# The interface between a nanobody and an XRE family regulator

## The starting design

The starting design is a nanobody (VHH) that rests its three binding loops against a largely helical surface of its target, an XRE family transcriptional regulator from the Terrabacteria group.

Target sequence: MPESFGQRLGRLRALHGWTQQALADRLALSRVAISHFEMGLATPSERTVILLAGLFRLEPHELVADTFYPEGKSLRLPSVAPRYSEVELQLALCARDLAWCERLPAARAEMLLHWQTNLEQLHRNCVDLHERQLIQAMLAQLS

Starting nanobody: EVQLVESGGGLVQAGGSLRLSCVASGITSGLNLAAWYRQPPGNERDWVATIVGRVPIYADSVKGRFTVSRDNAKNTLYLQMNSLEPEDTATYYCWDFLNRIWGQGTLVTVSS

All structures and outcomes here are computed and await experimental testing. Numbering is sequential along each chain rather than by an antibody scheme, and residues belong to the nanobody unless assigned to the target.

In CDR1, N32 lies against target A95, and L33 against target L91 and A92. CDR2 covers the target helix from Q133 to Q141, with backbone hydrogen bonds from V52 and R54 to target Q141, while framework W47 meets target H130. CDR3 spreads over a patch that includes target R47, L51, Y84, E88 and A92. Each design is made from, and compared with, the best so far, called the reference.

## CDR2 and its neighbouring loops

The first design, I57Y/F97W, alters I57, which rests on target Q133 and L134, and F97, which lies against target E88. On the prediction, I'd call this pair a loss for binding. The variant cannot be placed reliably on the target. Both side chains grow, so crowding is plausible, but neither mutation can be blamed alone.

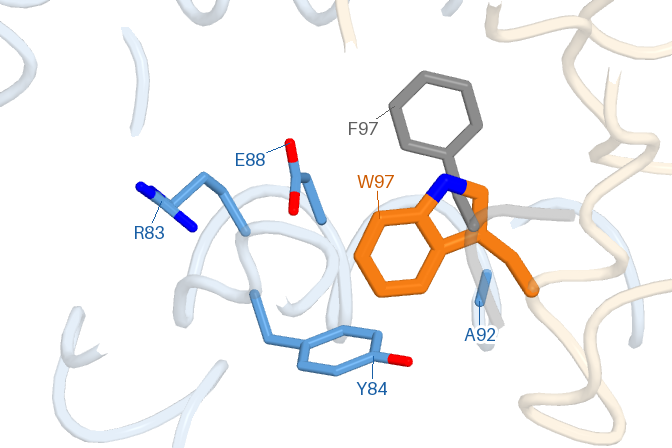
F97W near target R83, Y84, E88 and A92, with the old side chain in gray, the new one in orange and target residues in blue. Here and below, any dashes link polar atoms that lie close in one sampled model; some don't hold up in repeat predictions, and the text doesn't count them.

I57P changes only the isoleucine that meets target Q133 and L134. The model says it weakens the interface, and offers no dependable geometry. Proline restricts the backbone and lacks an amide hydrogen, so it may distort the strand leaving CDR2.

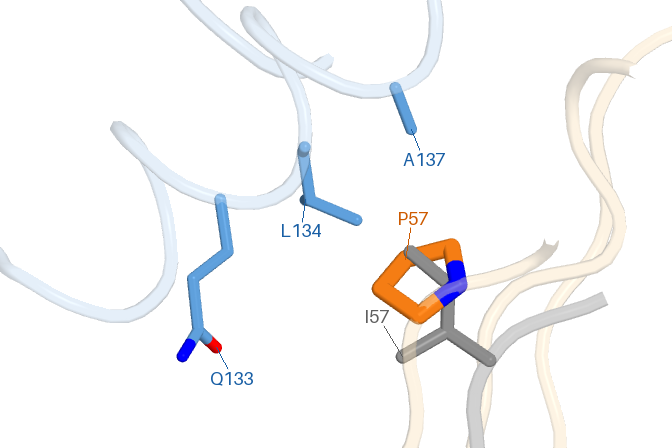
I57P beside target Q133, L134 and A137.

V55Y puts an aromatic ring in place of the valine touching target Q141. This makes predicted binding weaker. The new contacts are uncertain, though tyrosine may be too large to lie against the helix as valine does.

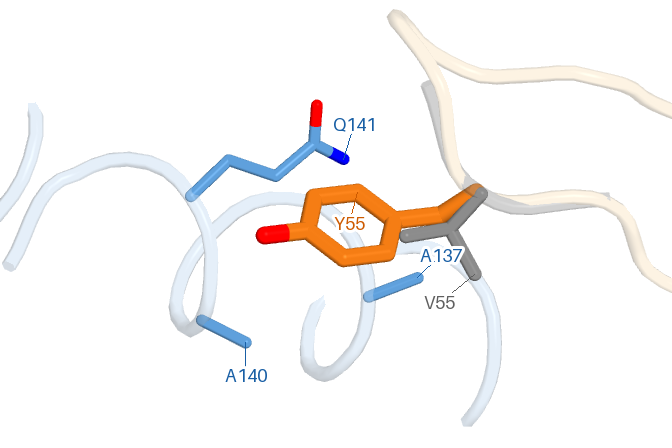
V55Y, overlaid on the reference pose, with target A137, A140 and Q141.

N32V/I57L removes the amide beside target A95 and moves the branch point of the side chain on target Q133 and L134. Should the pair be adopted, the target is expected to be held more weakly. No trustworthy arrangement emerges, and the effects of lost polarity and altered shape cannot be separated.

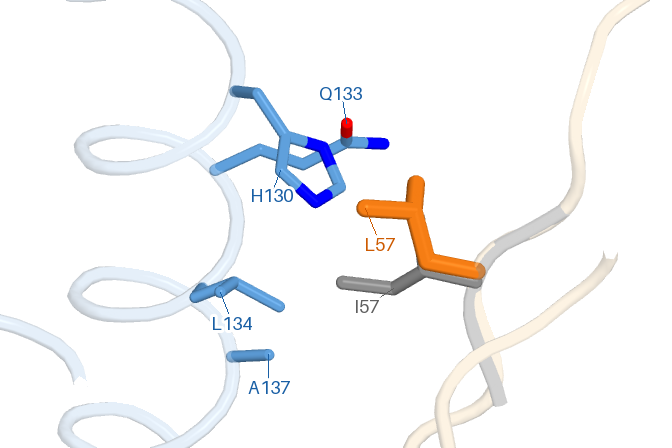
I57L, superimposed on the reference pose, with target H130, Q133, L134 and A137.

## The CDR3 and CDR1 surface

F97G strips away the ring that lies against target E88. Predicted affinity for this variant goes down, and its placement is unresolved. Glycine probably costs both buried surface and loop rigidity.

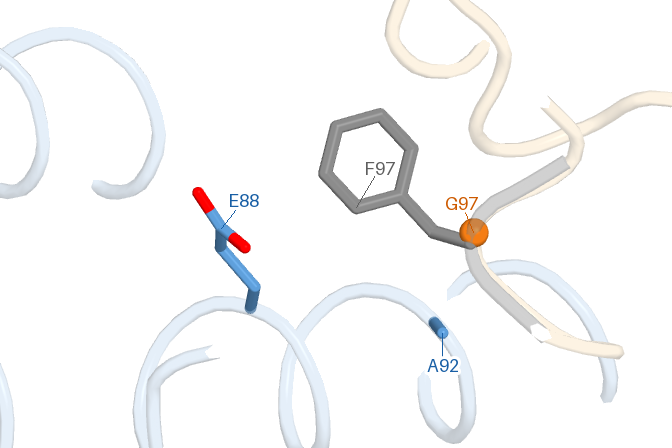
F97G, laid onto the reference pose, with target E88 and A92.

F97I exchanges the same ring on target E88 for a branched aliphatic group. I'd count this as a predicted setback for binding. Without a reliable structure the reason is tentative, but hydrophobicity alone seems insufficient here, and a flat ring may matter.

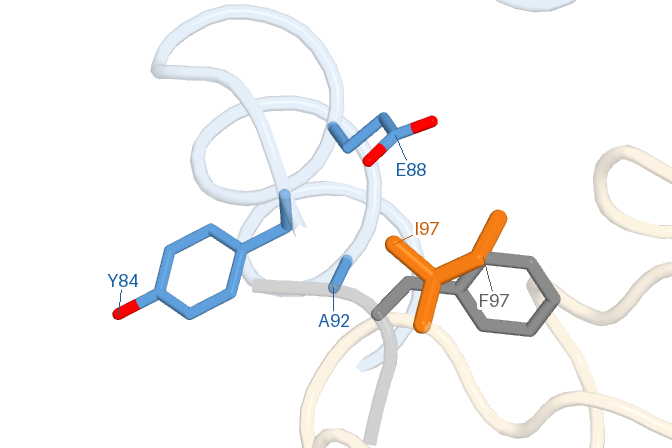
F97I near target Y84, E88 and A92.

I57V/L98I shortens the residue on target Q133 and L134 and reshapes the nanobody's L98, which contacts target A28, A92 and L93. According to the model, the pair weakens the interface. Both mutations are conservative, and there are no dependable contacts to explain the decline or assign it to either.

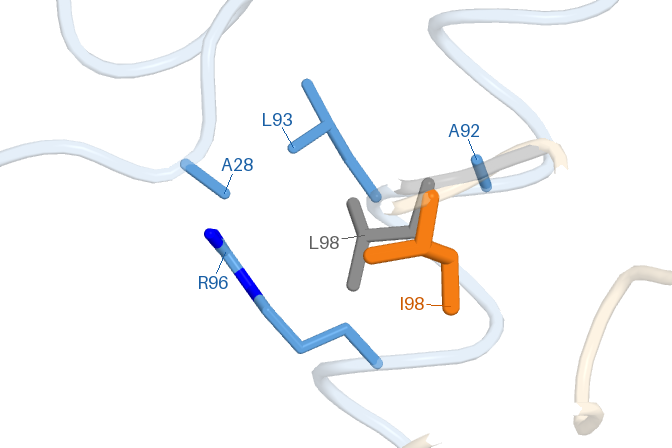
Nanobody L98I, overlaid on the reference pose, with target A28, A92, L93 and R96.

N32Y replaces the small amide against target A95 with a phenol ring. The mutation makes computed binding weaker and leaves the nanobody's position in doubt. The ring may need more room than this spot offers.

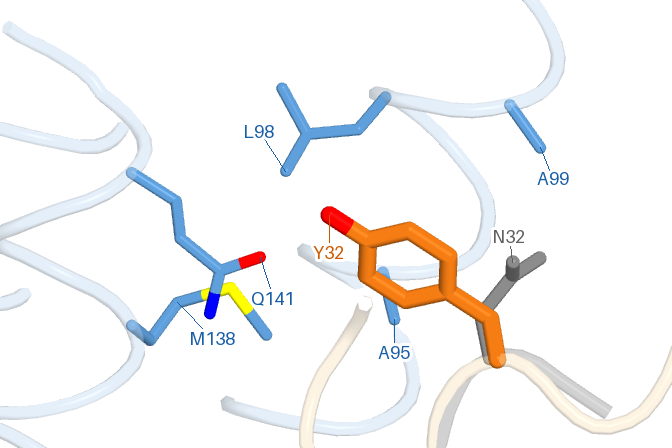
N32Y, placed on the reference pose, with target A95, L98, A99, M138 and Q141.

N99S/R100F alters adjacent CDR3 residues. N99 only grazes target R47 and L51, whereas R100 leans on target L51 and Y84 and hydrogen bonds to the backbone of target R83. With both mutations, the target is predicted to be held less tightly. No clear binding mode results. Phenylalanine cannot supply arginine's side-chain hydrogen bond, a possible cause, although N99S may contribute.

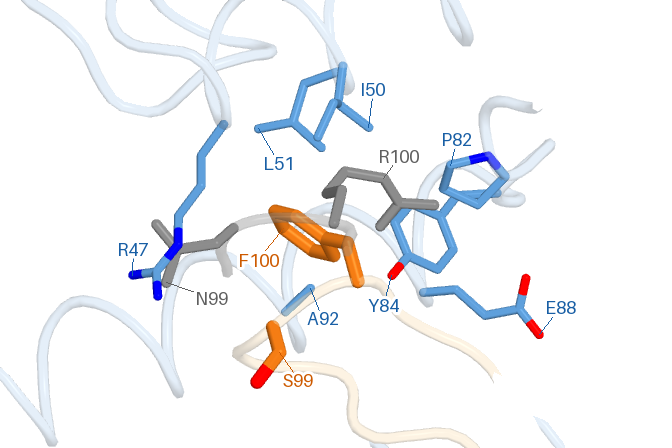
N99S/R100F among target residues including R47, L51, P82 and Y84.

N32D keeps the size of the residue on target A95 but makes it acidic. Predicted affinity falls, and the contacts cannot be read with confidence. Partly burying a charge may be costly; together with N32Y, this suggests that a small, neutral residue suits the position.

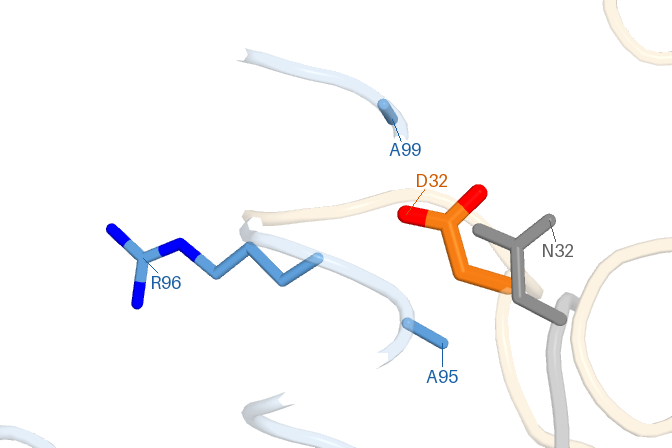
N32D beside target A95, R96 and A99.

## CDR2 against the target helices

T50Q lengthens the polar residue resting on target L134. I'd judge it a loss for modelled binding. The complex is poorly defined, but a flexible glutamine may cover the leucine less neatly than compact threonine. The starting design is still the reference.

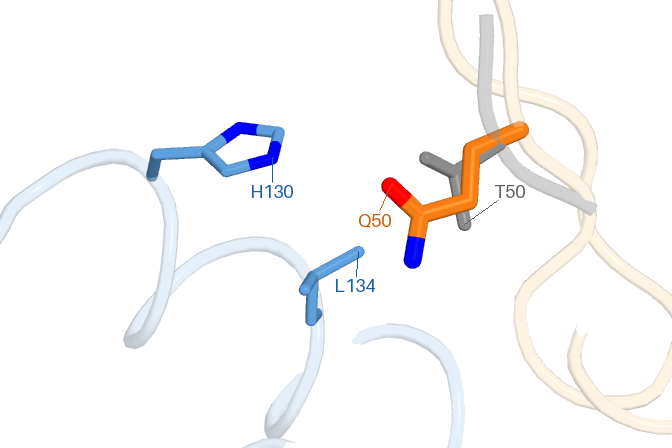
T50Q, superimposed on the reference pose, with target H130 and L134.

G53L adds a side chain where glycine only brushes target Q141. The model says it strengthens the interface, and this design becomes the reference. L53 reaches target A95, L98, M138 and Q141, while N32 loses its contact with target A95. The leucine probably fills a mostly nonpolar space between two helical segments, shielding enough surface from water to outweigh that loss.

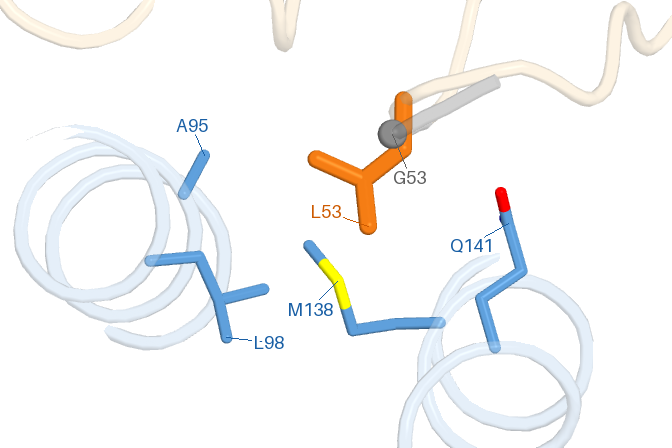
G53L with target A95, L98, M138 and Q141.

## Contacts across the three loops

F97Y, made with L53 in place, adds a hydroxyl to the ring against target E88. It makes predicted binding stronger and is carried forward. Y97 still lies on target E88, with no new hydrogen bond evident, so the contacts do not explain the gain. A ring with a polar tip may simply suit the surroundings of a glutamate.

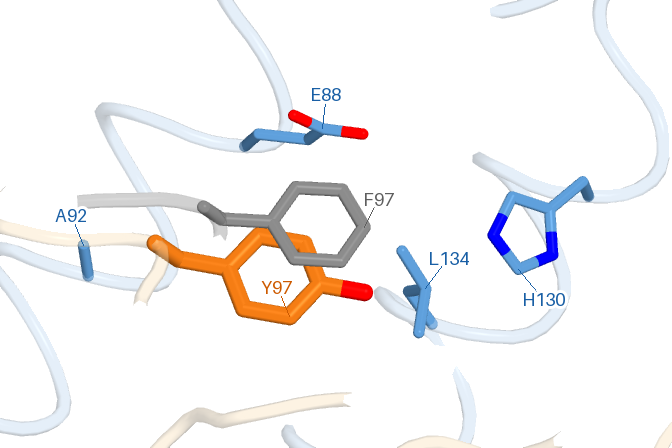
F97Y near target E88, A92, H130 and L134.

R100K exchanges one basic residue for another at a position that, in the current reference, rests on target L51. Should it be adopted, the target is expected to be held far more weakly, so R100 stays. K100 scarcely reaches target Y84, and the nanobody shifts: V52 loses its contact with target A137 and its backbone hydrogen bond to target Q141, and L53 leaves target M138. Positive charge alone appears inadequate, and arginine's reach and broad guanidinium group may help set the orientation of the whole interface.

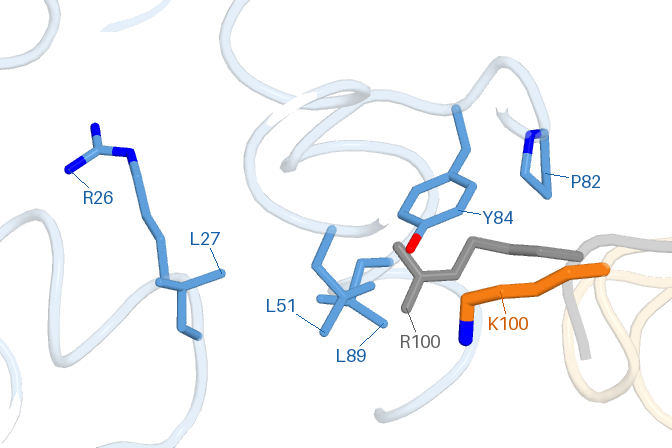
R100K among target residues including R26, L51, P82 and Y84.

L53E puts a carboxylate where leucine meets target A95, L98, M138 and Q141. Predicted affinity drops sharply, and L53 is retained. E53 keeps only the contact with target Q141. The nanobody moves, losing the backbone hydrogen bonds from V52 to target Q141 and from N99 to target R47, as well as the contact of its own L98 with target A92. Since leucine outperforms both glycine and glutamate, this site likely rewards nonpolar bulk and resists buried charge.

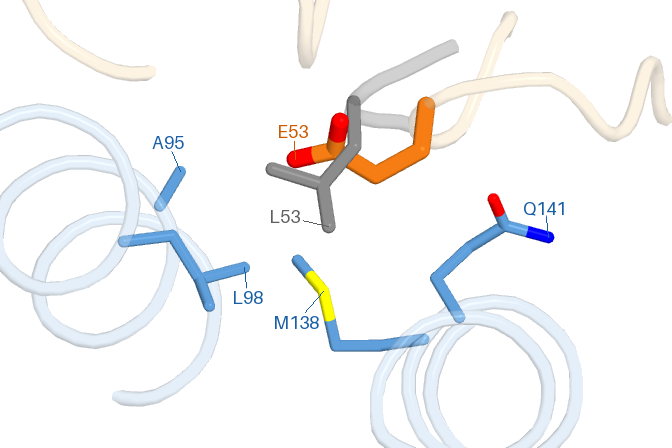
L53E beside target A95, L98, M138 and Q141.

L33F/I57V enlarges the residue on target L91 and A92 and trims the one on target Q133 and L134. I'd call the pair a predicted win for binding, and both mutations enter the reference. F33 and V57 keep the same partners, and N32 gains a hydrogen bond to the backbone of target A95. The ring may cover its nonpolar patch more fully, but neither mutation is isolated. I57V also appeared in the unfavourable pairing with L98I, so its own effect remains unknown.

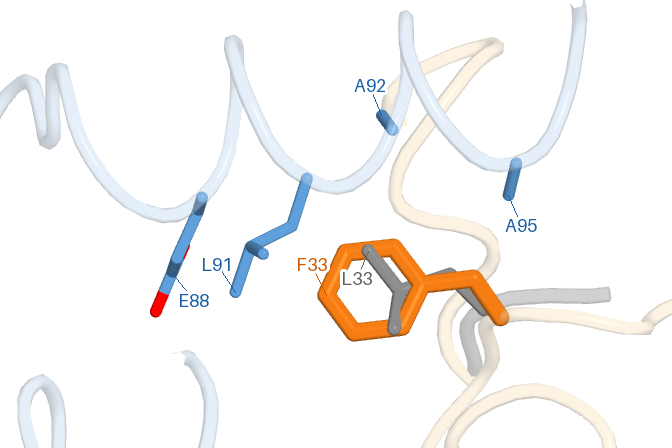
L33F with target E88, L91, A92 and A95.

Y97W replaces the phenol on target E88 with a larger indole. The model says this greatly weakens the interface, so Y97 stays. No credible placement is found. Alongside the glycine and isoleucine results, this suggests a site suited to a single six-membered ring, with tryptophan too bulky.

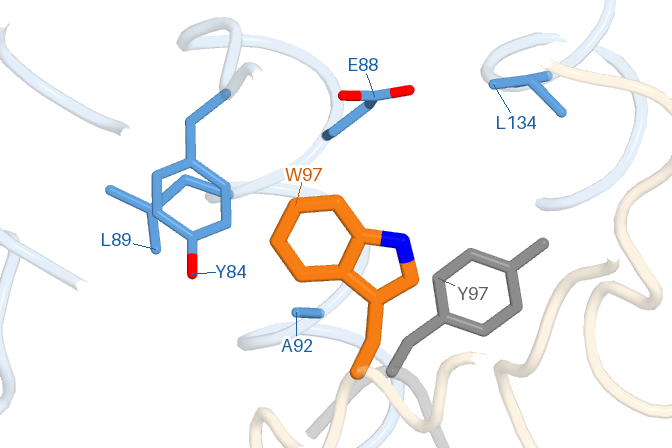
Y97W near target Y84, E88, L89, A92 and L134.

## The interface as a whole

The best design overall is L33F/G53L/I57V/F97Y. It is predicted to bind far better than the starting design, although confidence in its modelled interface is only moderate.

Final nanobody: EVQLVESGGGLVQAGGSLRLSCVASGITSGLNFAAWYRQPPGNERDWVATIVLRVPVYADSVKGRFTVSRDNAKNTLYLQMNSLEPEDTATYYCWDYLNRIWGQGTLVTVSS

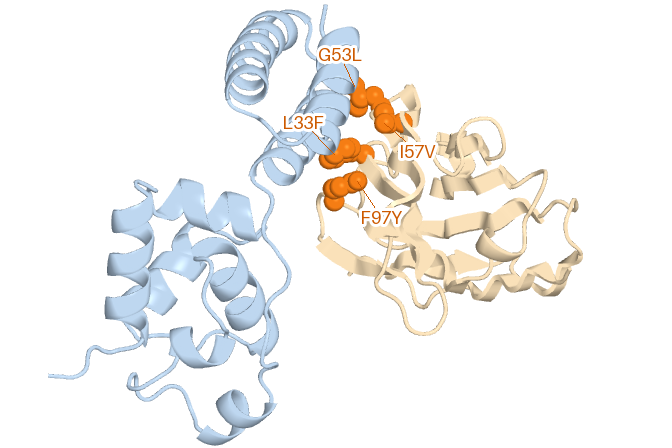
The whole final complex, with the target in pale blue, the nanobody in pale orange and the side chains that differ from the start as orange spheres.

The predictions favour nonpolar coverage of the target's helices, held in register by backbone hydrogen bonds. In CDR2, this means leucine at 53, between target A95, L98, M138 and Q141, with V52 and R54 bonding through their backbones to target Q141. Compact residues at 50, 55 and 57 follow the same helix, and W47, never varied, meets target H130. In CDR1, the favoured arrangement is a hydrophobic residue at 33 over target L91 and A92, with neutral N32 bonding to the backbone of target A95.

In CDR3, the predictions prefer tyrosine at 97 against target E88, with phenylalanine next. The best design keeps its own L98 against target A92 and R96, and the backbones of N99 and R100 bond to target R47. Arginine is the preferred residue at 100, where it now also bonds to the backbone of target R26.

The predictions argue against acidic residues at 32 or 53, tyrosine at 32 or 55, glutamine at 50, proline at 57, and glycine, isoleucine or tryptophan at 97. They also caution against treating lysine as a substitute for arginine at 100, where keeping the charge does not preserve the modelled fit.